Nanobody edits on a bacterial N-acetyltransferase: a worked series

The target is an N-acetyltransferase from Bacteria, and the binder is a nanobody; residues are numbered sequentially along each chain as shown.

Target sequence: MSELSAALARITGDSGRSSFDPNDVRGSRACFLVARDETGHALGCGALRPLAADIAEVKRMYARPEMRGVGAAILAHLETAAAGYGYQAIRLETRLVNVRAVAFYQRHGYRRIPNYGRYAGRPEAVCFEKRLSRPR

Starting nanobody, the first incumbent: QVQLQESGGGLVQPGGSLRLSCAASGFLSKDSIFRWYRQAPGEEREFVAFIVPKGNLNNYADSVKGRFTISRDNGKNTLYLQMNSLKPEDTAVYFCVARPGTSRDSWGQGTQVTVSS

The two are predicted to dock like this:
Amino acid sequence: MSELSAALARITGDSGRSSFDPNDVRGSRACFLVARDETGHALGCGALRPLAADIAEVKRMYARPEMRGVGAAILAHLETAAAGYGYQAIRLETRLVNVRAVAFYQRHGYRRIPNYGRYAGRPEAVCFEKRLSRPR
Amino acid sequence: QVQLQESGGGLVQPGGSLRLSCAASGFLSKDSIFRWYRQAPGEEREFVAFIVPKGNLNNYADSVKGRFTISRDNGKNTLYLQMNSLKPEDTAVYFCVARPGTSRDSWGQGTQVTVSS
């Protein structure tokens, strides 16, 4: 537990575009987080970008499978960042067949919602939402 | 129940600096997240920067990155925005905003910053 907490001590916010769409983190109210161990080796990552004025989207979630708790730590940091940017909710998509990801998001308070945006009409996609604050 | 009061605004020439302060009073969760927003006349409010409770995660709008620095002094319940290399497009009313835990956002009344030659 303390190892993992130490590994997530540094969030630089804007590097690491090489493996994803540059628009995922471009502009204001977006970030890309990398979890690192004490020696600087990457353990996982995740991205946050605007979906709407009060809704952020989480993308590019990855955690090395041999390290437990890295995904949860990254998600918690992204949720903190989303609240810091003023978003009221987070949405995300994953594949329905990815039962581990589905269970992971449900365990962390995400509820299934109708597929949104480009995922509408794609039955293989499952979309989730978590509220970060009470509605106005 | 958080009350926020901004100060430190004023008139400054392009290239100048200002330091805004935001004093928080009332109930304040140790997990409160603070933000600065700004609003130019006729425009919608624009995100400027945020800082988390421990100060270990902060970020900025691209338009101010490298020029503005957000900070907090937890002993004084005060949030700061150091604004350097000010430009006319930074002219706006600046608002301090707090979200205590998962509560609704609390907004200050704002302080005017005017950058003109």
């Amino acid at each position: 537990m303390s190892e993992l907490s130490a590994a997530l001590a540094r969030i630089t916010g804007d590097s690491g575009r090489s493996s994803f769409d540059p628009n995922d983190v471009r502009g204001s109210r977006a970030c890309f987080l990398v979890a690192r161990d004490e020696t600087g080796h990457a353990l996982g990552c995740g991205a946050l970008r605007p979906l709407a004025a009060d809704i952020a989207e989480v993308k590019r979630m990855y955690a090395r499978p041999e390290m437990r708790g890295v995904g949860a730590a990254i998600l918690a940091h992204l949720e903190t960042a989303a609240a810091g940017y003023g978003y009221q909710a987070i949405r995300l998509e994953t594949r329905l067949v990815n039962v581990r990801a589905v269970a992971f998001y449900q365990r962390h308070g995400y509820r299934r919602i109708p597929n949104y945006g480009r995922y509408a009409g794609r039955p293989e996609a499952v979309c989730f939402e978590k509220r970060l604050s009470r509605p106005r | 129940q958080v009350q926020l009061q901004e100060s430190g605004g004023g008139l400054v020439q392009p290239g100048g600096s200002l330091r805004l302060s935001c004093a928080a009073s009332g109930f304040l969760s140790k997990d409160s997240i603070f933000r600065w927003y700004r609003q130019a006349p006729g425009e919608e409010r624009e995100f400027v920067a945020f800082i988390v409770p421990k100060g270990n995660l902060n970020n900025y709008a691209d338009s101010v990155k490298g020029r503005f620095t957000i900070s907090r002094d937890n002993g004084k319940n005060t949030l700061y925005l150091q604004m350097n290399s000010l430009k006319p497009e930074d002219t706006a009313v600046y608002f301090c905003v707090a979200r205590p835990g998962t509560s609704r956002d609390s907004w200050g009344q704002g302080t005017q910053v005017t950058v003109s030659s």

Nothing here has been tested at the bench: the structures and the effects on binding are all model predictions.

1. What happens when two CDR3 arginines and a CDR2 leucine are replaced together, as L57S + R99P + R104F? In the incumbent, binder Leu57 rests on target Ala81, in a helix. Binder Arg99 hydrogen-bonds to the backbone of target Gly86 and Tyr87 and lies against Ser133, while binder Arg104 sits near target Arg134, a like charge.
Result: the predicted effect is strongly negative, and the incumbent stays. The model finds no dependable placement for this variant, so no new contacts can be read. Proline cannot replace the hydrogen bonds of the Arg99 side chain, which may contribute, but the three edits are not separated.

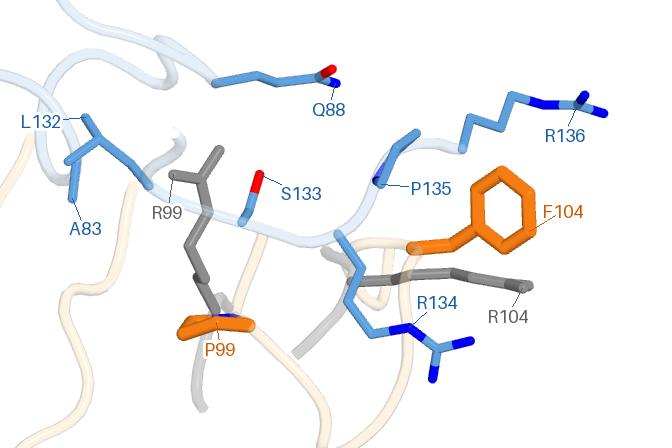
Edits R99P and R104F laid onto the earlier design's pose, with the old side chains gray, the new ones orange and target residues including Gln88, Ser133 and Arg134 blue. Each close-up shows one of several predicted models, with close polar atoms joined by dashes; the text counts only contacts that most of the models share.

2. Can CDR2 work with smaller greasy side chains, in F50L + L57V + R104I? Binder Phe50 lies across target Ala81, Gly84 and Tyr85, at the end of a helix. Leu57 touches Ala81, and Arg104 is still close to the like-charged Arg134.
Result: the predicted effect is strongly negative, so none of these edits is kept. The complex is not modelled reliably enough to show what replaces the old contacts. Leucine lacks the aromatic ring of Phe50, a possible factor, though any of the three edits could be responsible.

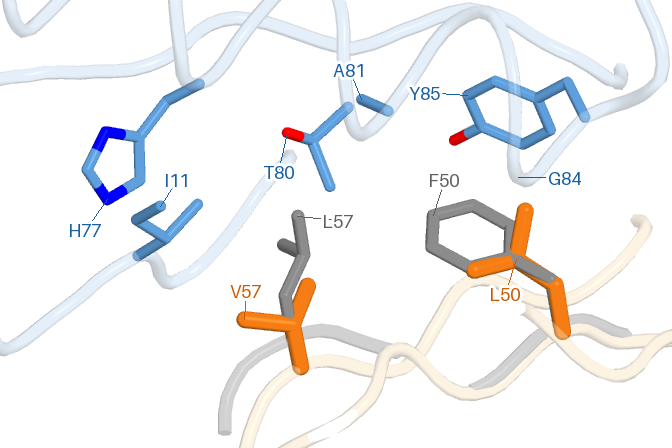
Edits F50L and L57V laid onto the earlier design's pose, near target His77, Thr80, Ala81, Gly84 and Tyr85.

3. Do close relatives of the original residues serve as well, in R35K + F50Y + R104F? Binder Arg35, in CDR1, lies along target Gly84 and Gly86. Phe50 covers Ala81, Gly84 and Tyr85, and Arg104 faces Arg134.
Result: strongly negative is the predicted effect, and the incumbent is unchanged. Lysine keeps the positive charge and tyrosine keeps the ring, so simple chemistry does not explain the size of the drop. With no trustworthy pose, the contacts do not explain it either.

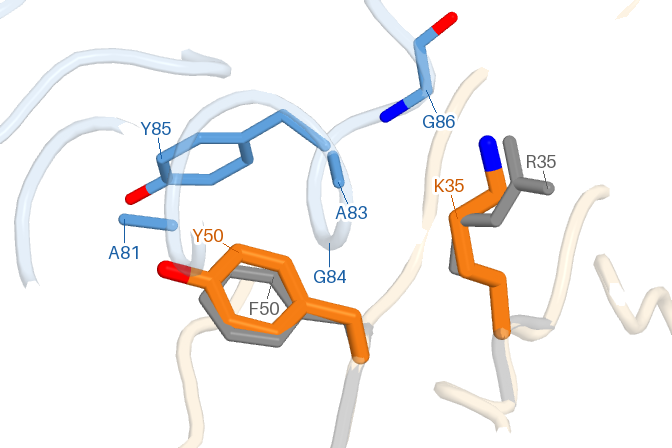
Edits R35K and F50Y laid onto the earlier design's pose, with target Ala81, Ala83, Gly84, Tyr85 and Gly86 drawn.

4. What if CDR2 gains a large ring and a charged arm while CDR3 trades its arginine for a ring, as P53W + L57R + R104Y? Binder Pro53 has no lasting contact with the target. Leu57 touches Ala81, and Arg104 sits by Arg134.
Result: the predicted effect is positive, and all three edits carry forward in the new incumbent. Arg57 now hydrogen-bonds to the backbone of target His77 and lies against His77 and Thr80, while Tyr104 rests on Arg136. Trp53 still makes no steady contact. Elsewhere, Val52 loses most of its touch on Thr80, and Asn59 no longer lies against Tyr85. A likely reason is that arginine offers the hydrogen bond leucine could not, but the gain belongs to the trio.

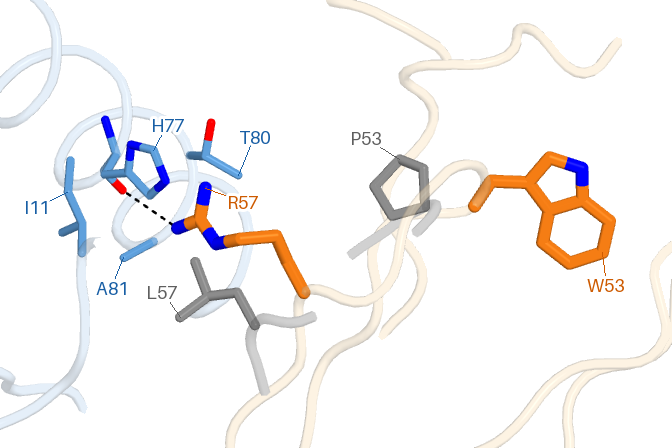
Edits P53W and L57R, with target Ile11, His77, Thr80 and Ala81 drawn.

5. Can an aromatic ring stand in for the acid near the end of CDR3, in D105F? Binder Asp105 hydrogen-bonds to target Gln88, in a loop.
Result: the predicted effect is strongly negative, and Asp105 remains. This is a single edit, so the drop can be assigned to it. No reliable new contacts are available, but the phenylalanine side chain cannot hydrogen-bond to Gln88, which probably matters.

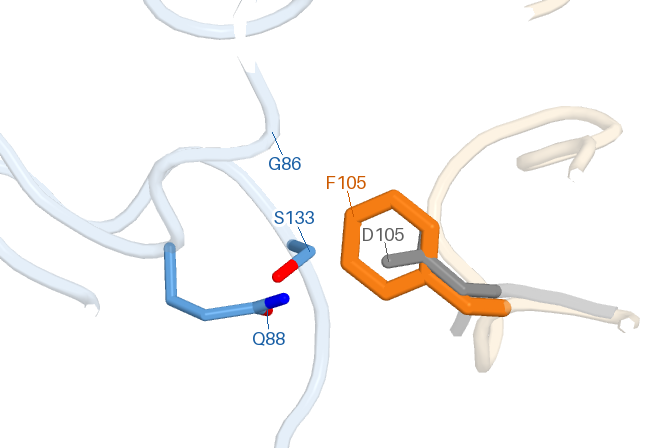
Edit D105F laid onto the earlier design's pose, with target Gly86, Gln88 and Ser133 drawn.

6. Is positive charge alone enough at two arginine positions, in R35K + V52F + R99K? Binder Arg35 lies along target Gly84 and Gly86, and Arg99 hydrogen-bonds to the backbone of Gly86 and Tyr87 while touching Ser133. Val52, in CDR2, makes only slight contact with Thr80.
Result: the variant is set aside, its predicted effect strongly negative. Its pose is too uncertain to read. Both lysines keep the charge, which suggests that charge may not be all these positions need, though the added bulk of Phe52 could also be at fault.

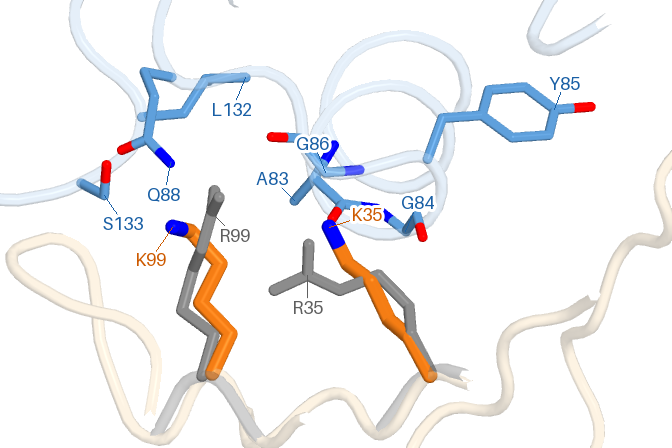
Edits R35K and R99K laid onto the earlier design's pose, with target residues including Gly84, Gly86, Tyr87's neighbor Gln88 and Ser133 drawn.

7. What does CDR1 lose or gain if its arginine becomes a neutral polar residue, in R35Q? Binder Arg35 is the side chain resting on target Gly84 and Gly86.
Result: on its own, this edit has a strongly negative predicted effect, and Arg35 stays. Glutamine is shorter and uncharged, so lost reach or charge may be involved. The model gives no dependable pose from which to tell.

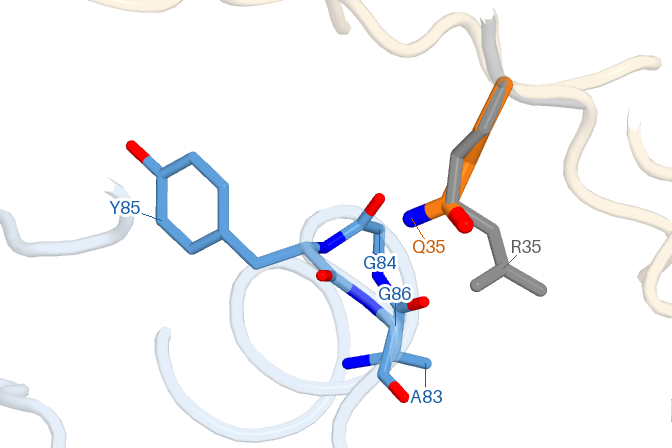
Edit R35Q laid onto the earlier design's pose, with target Ala83, Gly84, Tyr85 and Gly86 drawn.

8. How does the interface respond to R35L + F50M + Y104E? Binder Arg35 contacts target Gly84 and Gly86, Phe50 covers Ala81, Gly84 and Tyr85, and Tyr104 rests on Arg136.
Result: the incumbent holds, as the predicted effect is strongly negative. Glutamate could in principle attract the positive Arg136, but any such benefit does not rescue the variant. Leucine removes the charge of Arg35, a plausible part of the cost; the other edits may share it.

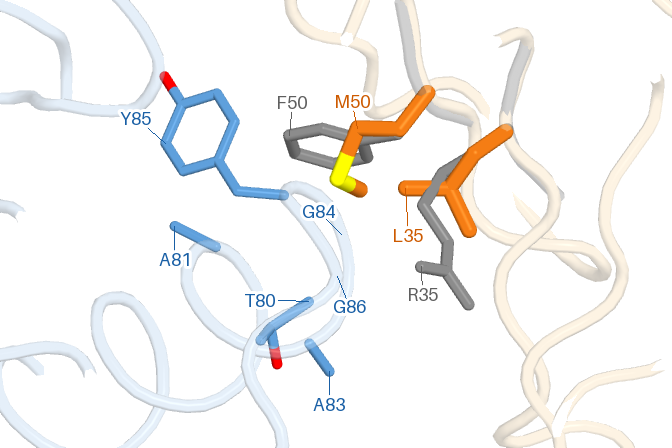
Edits R35L and F50M laid onto the earlier design's pose, with target Thr80, Ala81, Ala83, Gly84, Tyr85 and Gly86 drawn.

9. Can shorter, uncharged side chains take over in R57N + R99N + D105L? Binder Arg57 hydrogen-bonds to the backbone of target His77 and lies against His77 and Thr80. Arg99 hydrogen-bonds to the backbone of Gly86 and Tyr87 and touches Ser133, and Asp105 hydrogen-bonds to Gln88.
Result: again the predicted effect is strongly negative, and all three original residues remain. No new contacts can be trusted. The leucine side chain cannot hydrogen-bond to Gln88, which fits the outcome of D105F, but the two asparagines may also contribute.

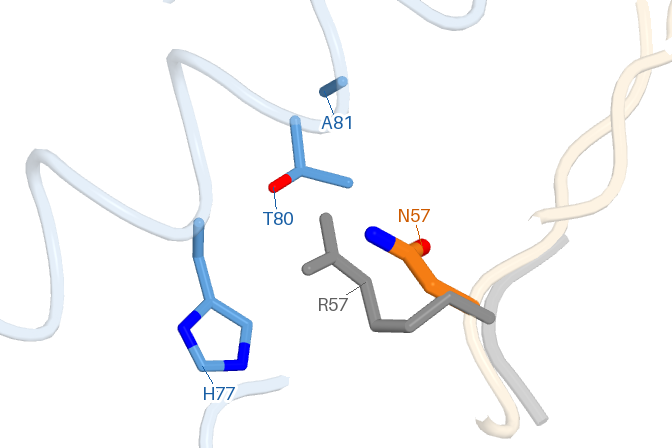
Edit R57N laid onto the earlier design's pose, with target His77, Thr80 and Ala81 drawn.

10. What does a large aromatic side chain do in the middle of CDR3, in T102Y? Binder Thr102 meets the target through its backbone, which hydrogen-bonds with the backbone of Arg134.
Result: the predicted effect is positive, and T102Y joins the incumbent. Tyr102 now lies against target Arg131, Leu132, Ser133 and Arg134, and its side chain hydrogen-bonds to the backbone of Ser133. The neighboring Ser103 takes up a backbone-to-backbone hydrogen bond with Arg134. The likely reason is that tyrosine brings both a broad ring and a hydroxyl; as the only edit, it can take the credit.

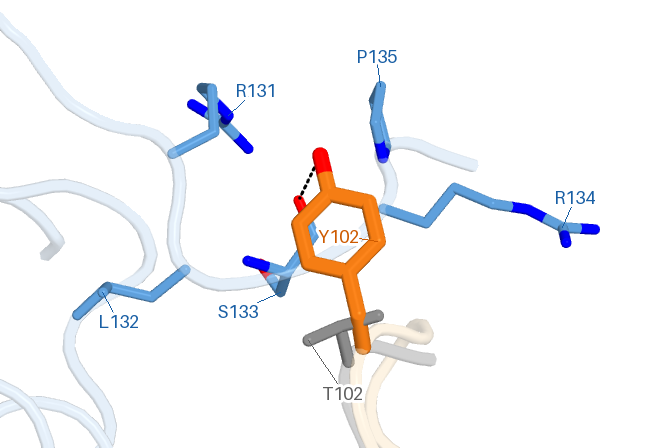
Edit T102Y, with target Arg131, Leu132, Ser133, Arg134 and Pro135 drawn.

11. Does the newer interface accept I33L + R99W + D105Q? Binder Ile33, in CDR1, rests on target Ala83 and Gly84. Arg99 hydrogen-bonds to the backbone of Gly86 and Tyr87 and touches Ser133, and Asp105 hydrogen-bonds to Gln88.
Result: strongly negative, by prediction, so the incumbent is kept. Glutamine can still hydrogen-bond, but tryptophan gives up the charge of Arg99, which may hurt. The pose is unreliable, and the edits cannot be ranked against one another.

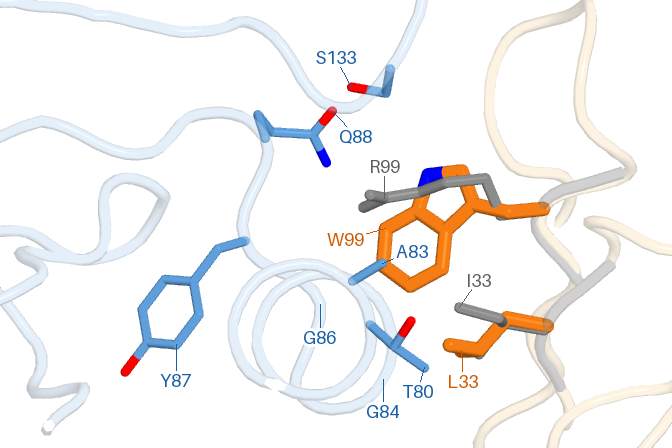
Edits I33L and R99W laid onto the earlier design's pose, with target residues including Ala83, Gly84, Gly86, Tyr87 and Ser133 drawn.

12. Would a second tyrosine beside Tyr102 add further contact, in S103Y? Binder Ser103 is small and meets target Arg134 through a backbone-to-backbone hydrogen bond.
Result: the predicted effect is strongly negative, and Ser103 stays. Tyr103 has no lasting contact with the target, its backbone bond to Arg134 is gone, and the whole pose shifts. Tyrosine's bulk is the probable problem where serine is small.

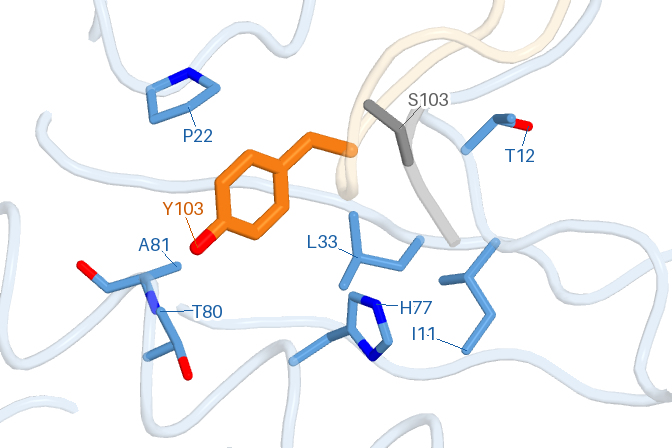
Edit S103Y, with the old binder laid onto the new pose and target residues including Leu33, His77, Thr80 and Ala81 drawn.

13. What follows from I33S + F50Y + R57H? Binder Ile33 rests on target Ala83 and Gly84, and Phe50 now lies against Gly84 and Tyr85. Arg57 hydrogen-bonds to the backbone of His77 and lies against His77 and Thr80.
Result: the incumbent survives, with a strongly negative predicted effect for the variant. Serine is smaller and more polar than isoleucine, a poorer match for the greasy Ala83, though this is only one candidate cause among three. No settled pose helps to choose.

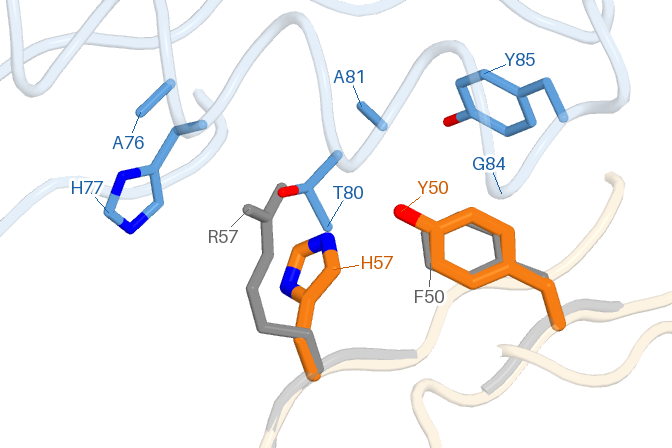
Edits F50Y and R57H laid onto the earlier design's pose, with target Ala76, His77, Thr80, Ala81, Gly84 and Tyr85 drawn.

14. Can greasy residues fill CDR3 in I33S + Y102I + S103F? Binder Ile33 touches target Ala83 and Gly84. Tyr102 lies against Arg131, Leu132, Ser133 and Arg134 and hydrogen-bonds to the backbone of Ser133, while the backbone of Ser103 bonds with that of Arg134.
Result: the predicted effect is strongly negative, and nothing is adopted. Isoleucine has neither the ring nor the hydroxyl of Tyr102, a likely loss. The bulk of Phe103 may add to it, as S103Y also fails in prediction, but the contacts cannot settle the matter.

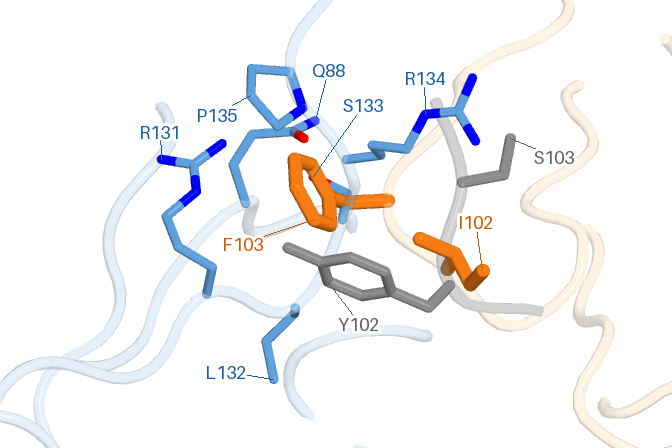
Edits Y102I and S103F laid onto the earlier design's pose, with target Gln88, Arg131, Leu132, Ser133, Arg134 and Pro135 drawn.

15. Is a smaller polar ring sufficient at position 102, in I33V + F50L + Y102H? Binder Ile33 contacts target Ala83 and Gly84, Phe50 contacts Gly84 and Tyr85, and Tyr102 spans Arg131 to Arg134 with a hydrogen bond to the backbone of Ser133.
Result: the variant is not adopted; its predicted effect is strongly negative. Histidine offers a smaller ring than tyrosine, which may weaken that contact. The changes at Ile33 and Phe50 are equally open to blame, and the model offers no firm pose.

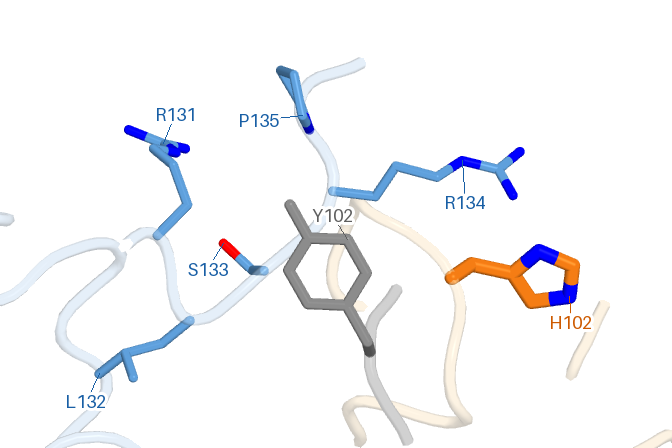
Edit Y102H laid onto the earlier design's pose, with target Arg131, Leu132, Ser133, Arg134 and Pro135 drawn.

16. What does a greasy side chain do at a CDR2 position away from the target, in N58L? Binder Asn58 makes no steady contact with it.
Result: the predicted effect is neutral, and the incumbent keeps Asn58. Leu58 makes no steady contact either, which probably explains why so large a change in polarity matters so little.

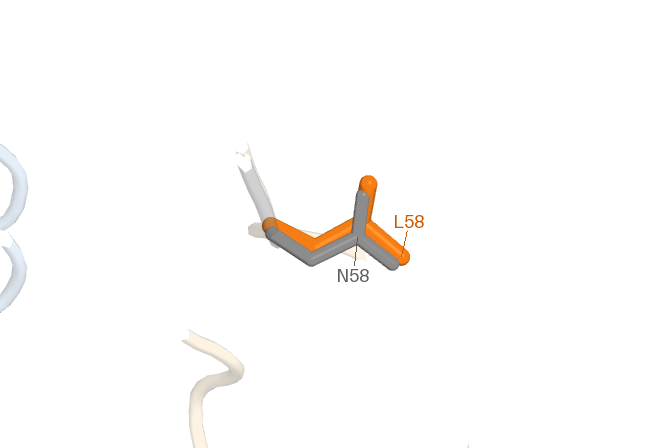
Edit N58L, with no target residue close enough to be drawn.

The final incumbent therefore carries P53W + L57R + R104Y + T102Y. Its predicted improvement over the starting design is large, while confidence in its modelled interface is moderate.

Final design: QVQLQESGGGLVQPGGSLRLSCAASGFLSKDSIFRWYRQAPGEEREFVAFIVWKGNRNNYADSVKGRFTISRDNGKNTLYLQMNSLKPEDTAVYFCVARPGYSYDSWGQGTQVTVSS

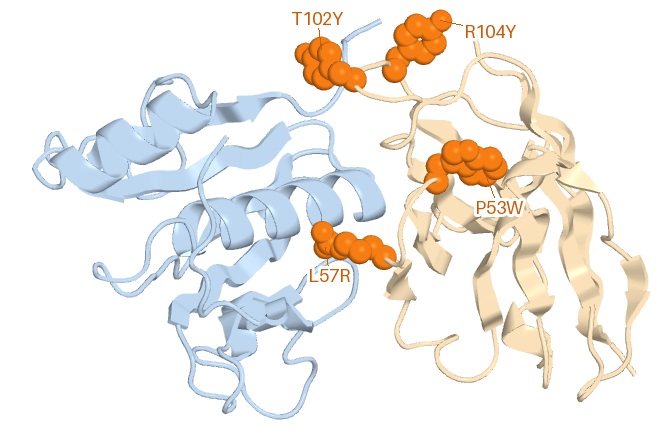
The whole final complex, with the target pale blue, the binder pale orange and the side chains that differ from the start shown as orange spheres.

What this target wants from a binder

The predictions favor a nanobody that reads the end of one target helix, around His77 to Tyr85, together with the loops at Gly86 to Gln88 and Ser133 to Arg136.

In CDR1, they favor keeping Arg35 beside Gly84 and Gly86: glutamine fails there alone, and lysine and leucine appear only in failing groups. Ile33 is best left in place, since leucine, valine and serine also appear only in failing groups. In CDR2, the same cautious evidence favors Phe50 over leucine, methionine or tyrosine. Arginine at 57 suits the His77 backbone and arrives with a successful trio; asparagine and histidine there occur only in groups that fail.

CDR3 gives the clearest lessons. Tyrosine at 102 is favored on its own evidence, a broad ring with a hydroxyl against Arg131 to Arg134. Position 103 should stay small, and position 105 should keep its acid to bond with Gln88. Arg99 is worth retaining for its hydrogen bonds to the Gly86 and Tyr87 backbone, although every replacement was tested in company. Tyr104 belongs to the successful trio, so its own share is unknown.

What to avoid, then, is bulk at 103, loss of the hydrogen-bonding acid at 105, and casual trimming of Arg35. Position 58 appears free to vary, at least to leucine. Tyr37, Phe47 and Asn59 also touch the target but are never varied here, so their importance remains untested even in prediction.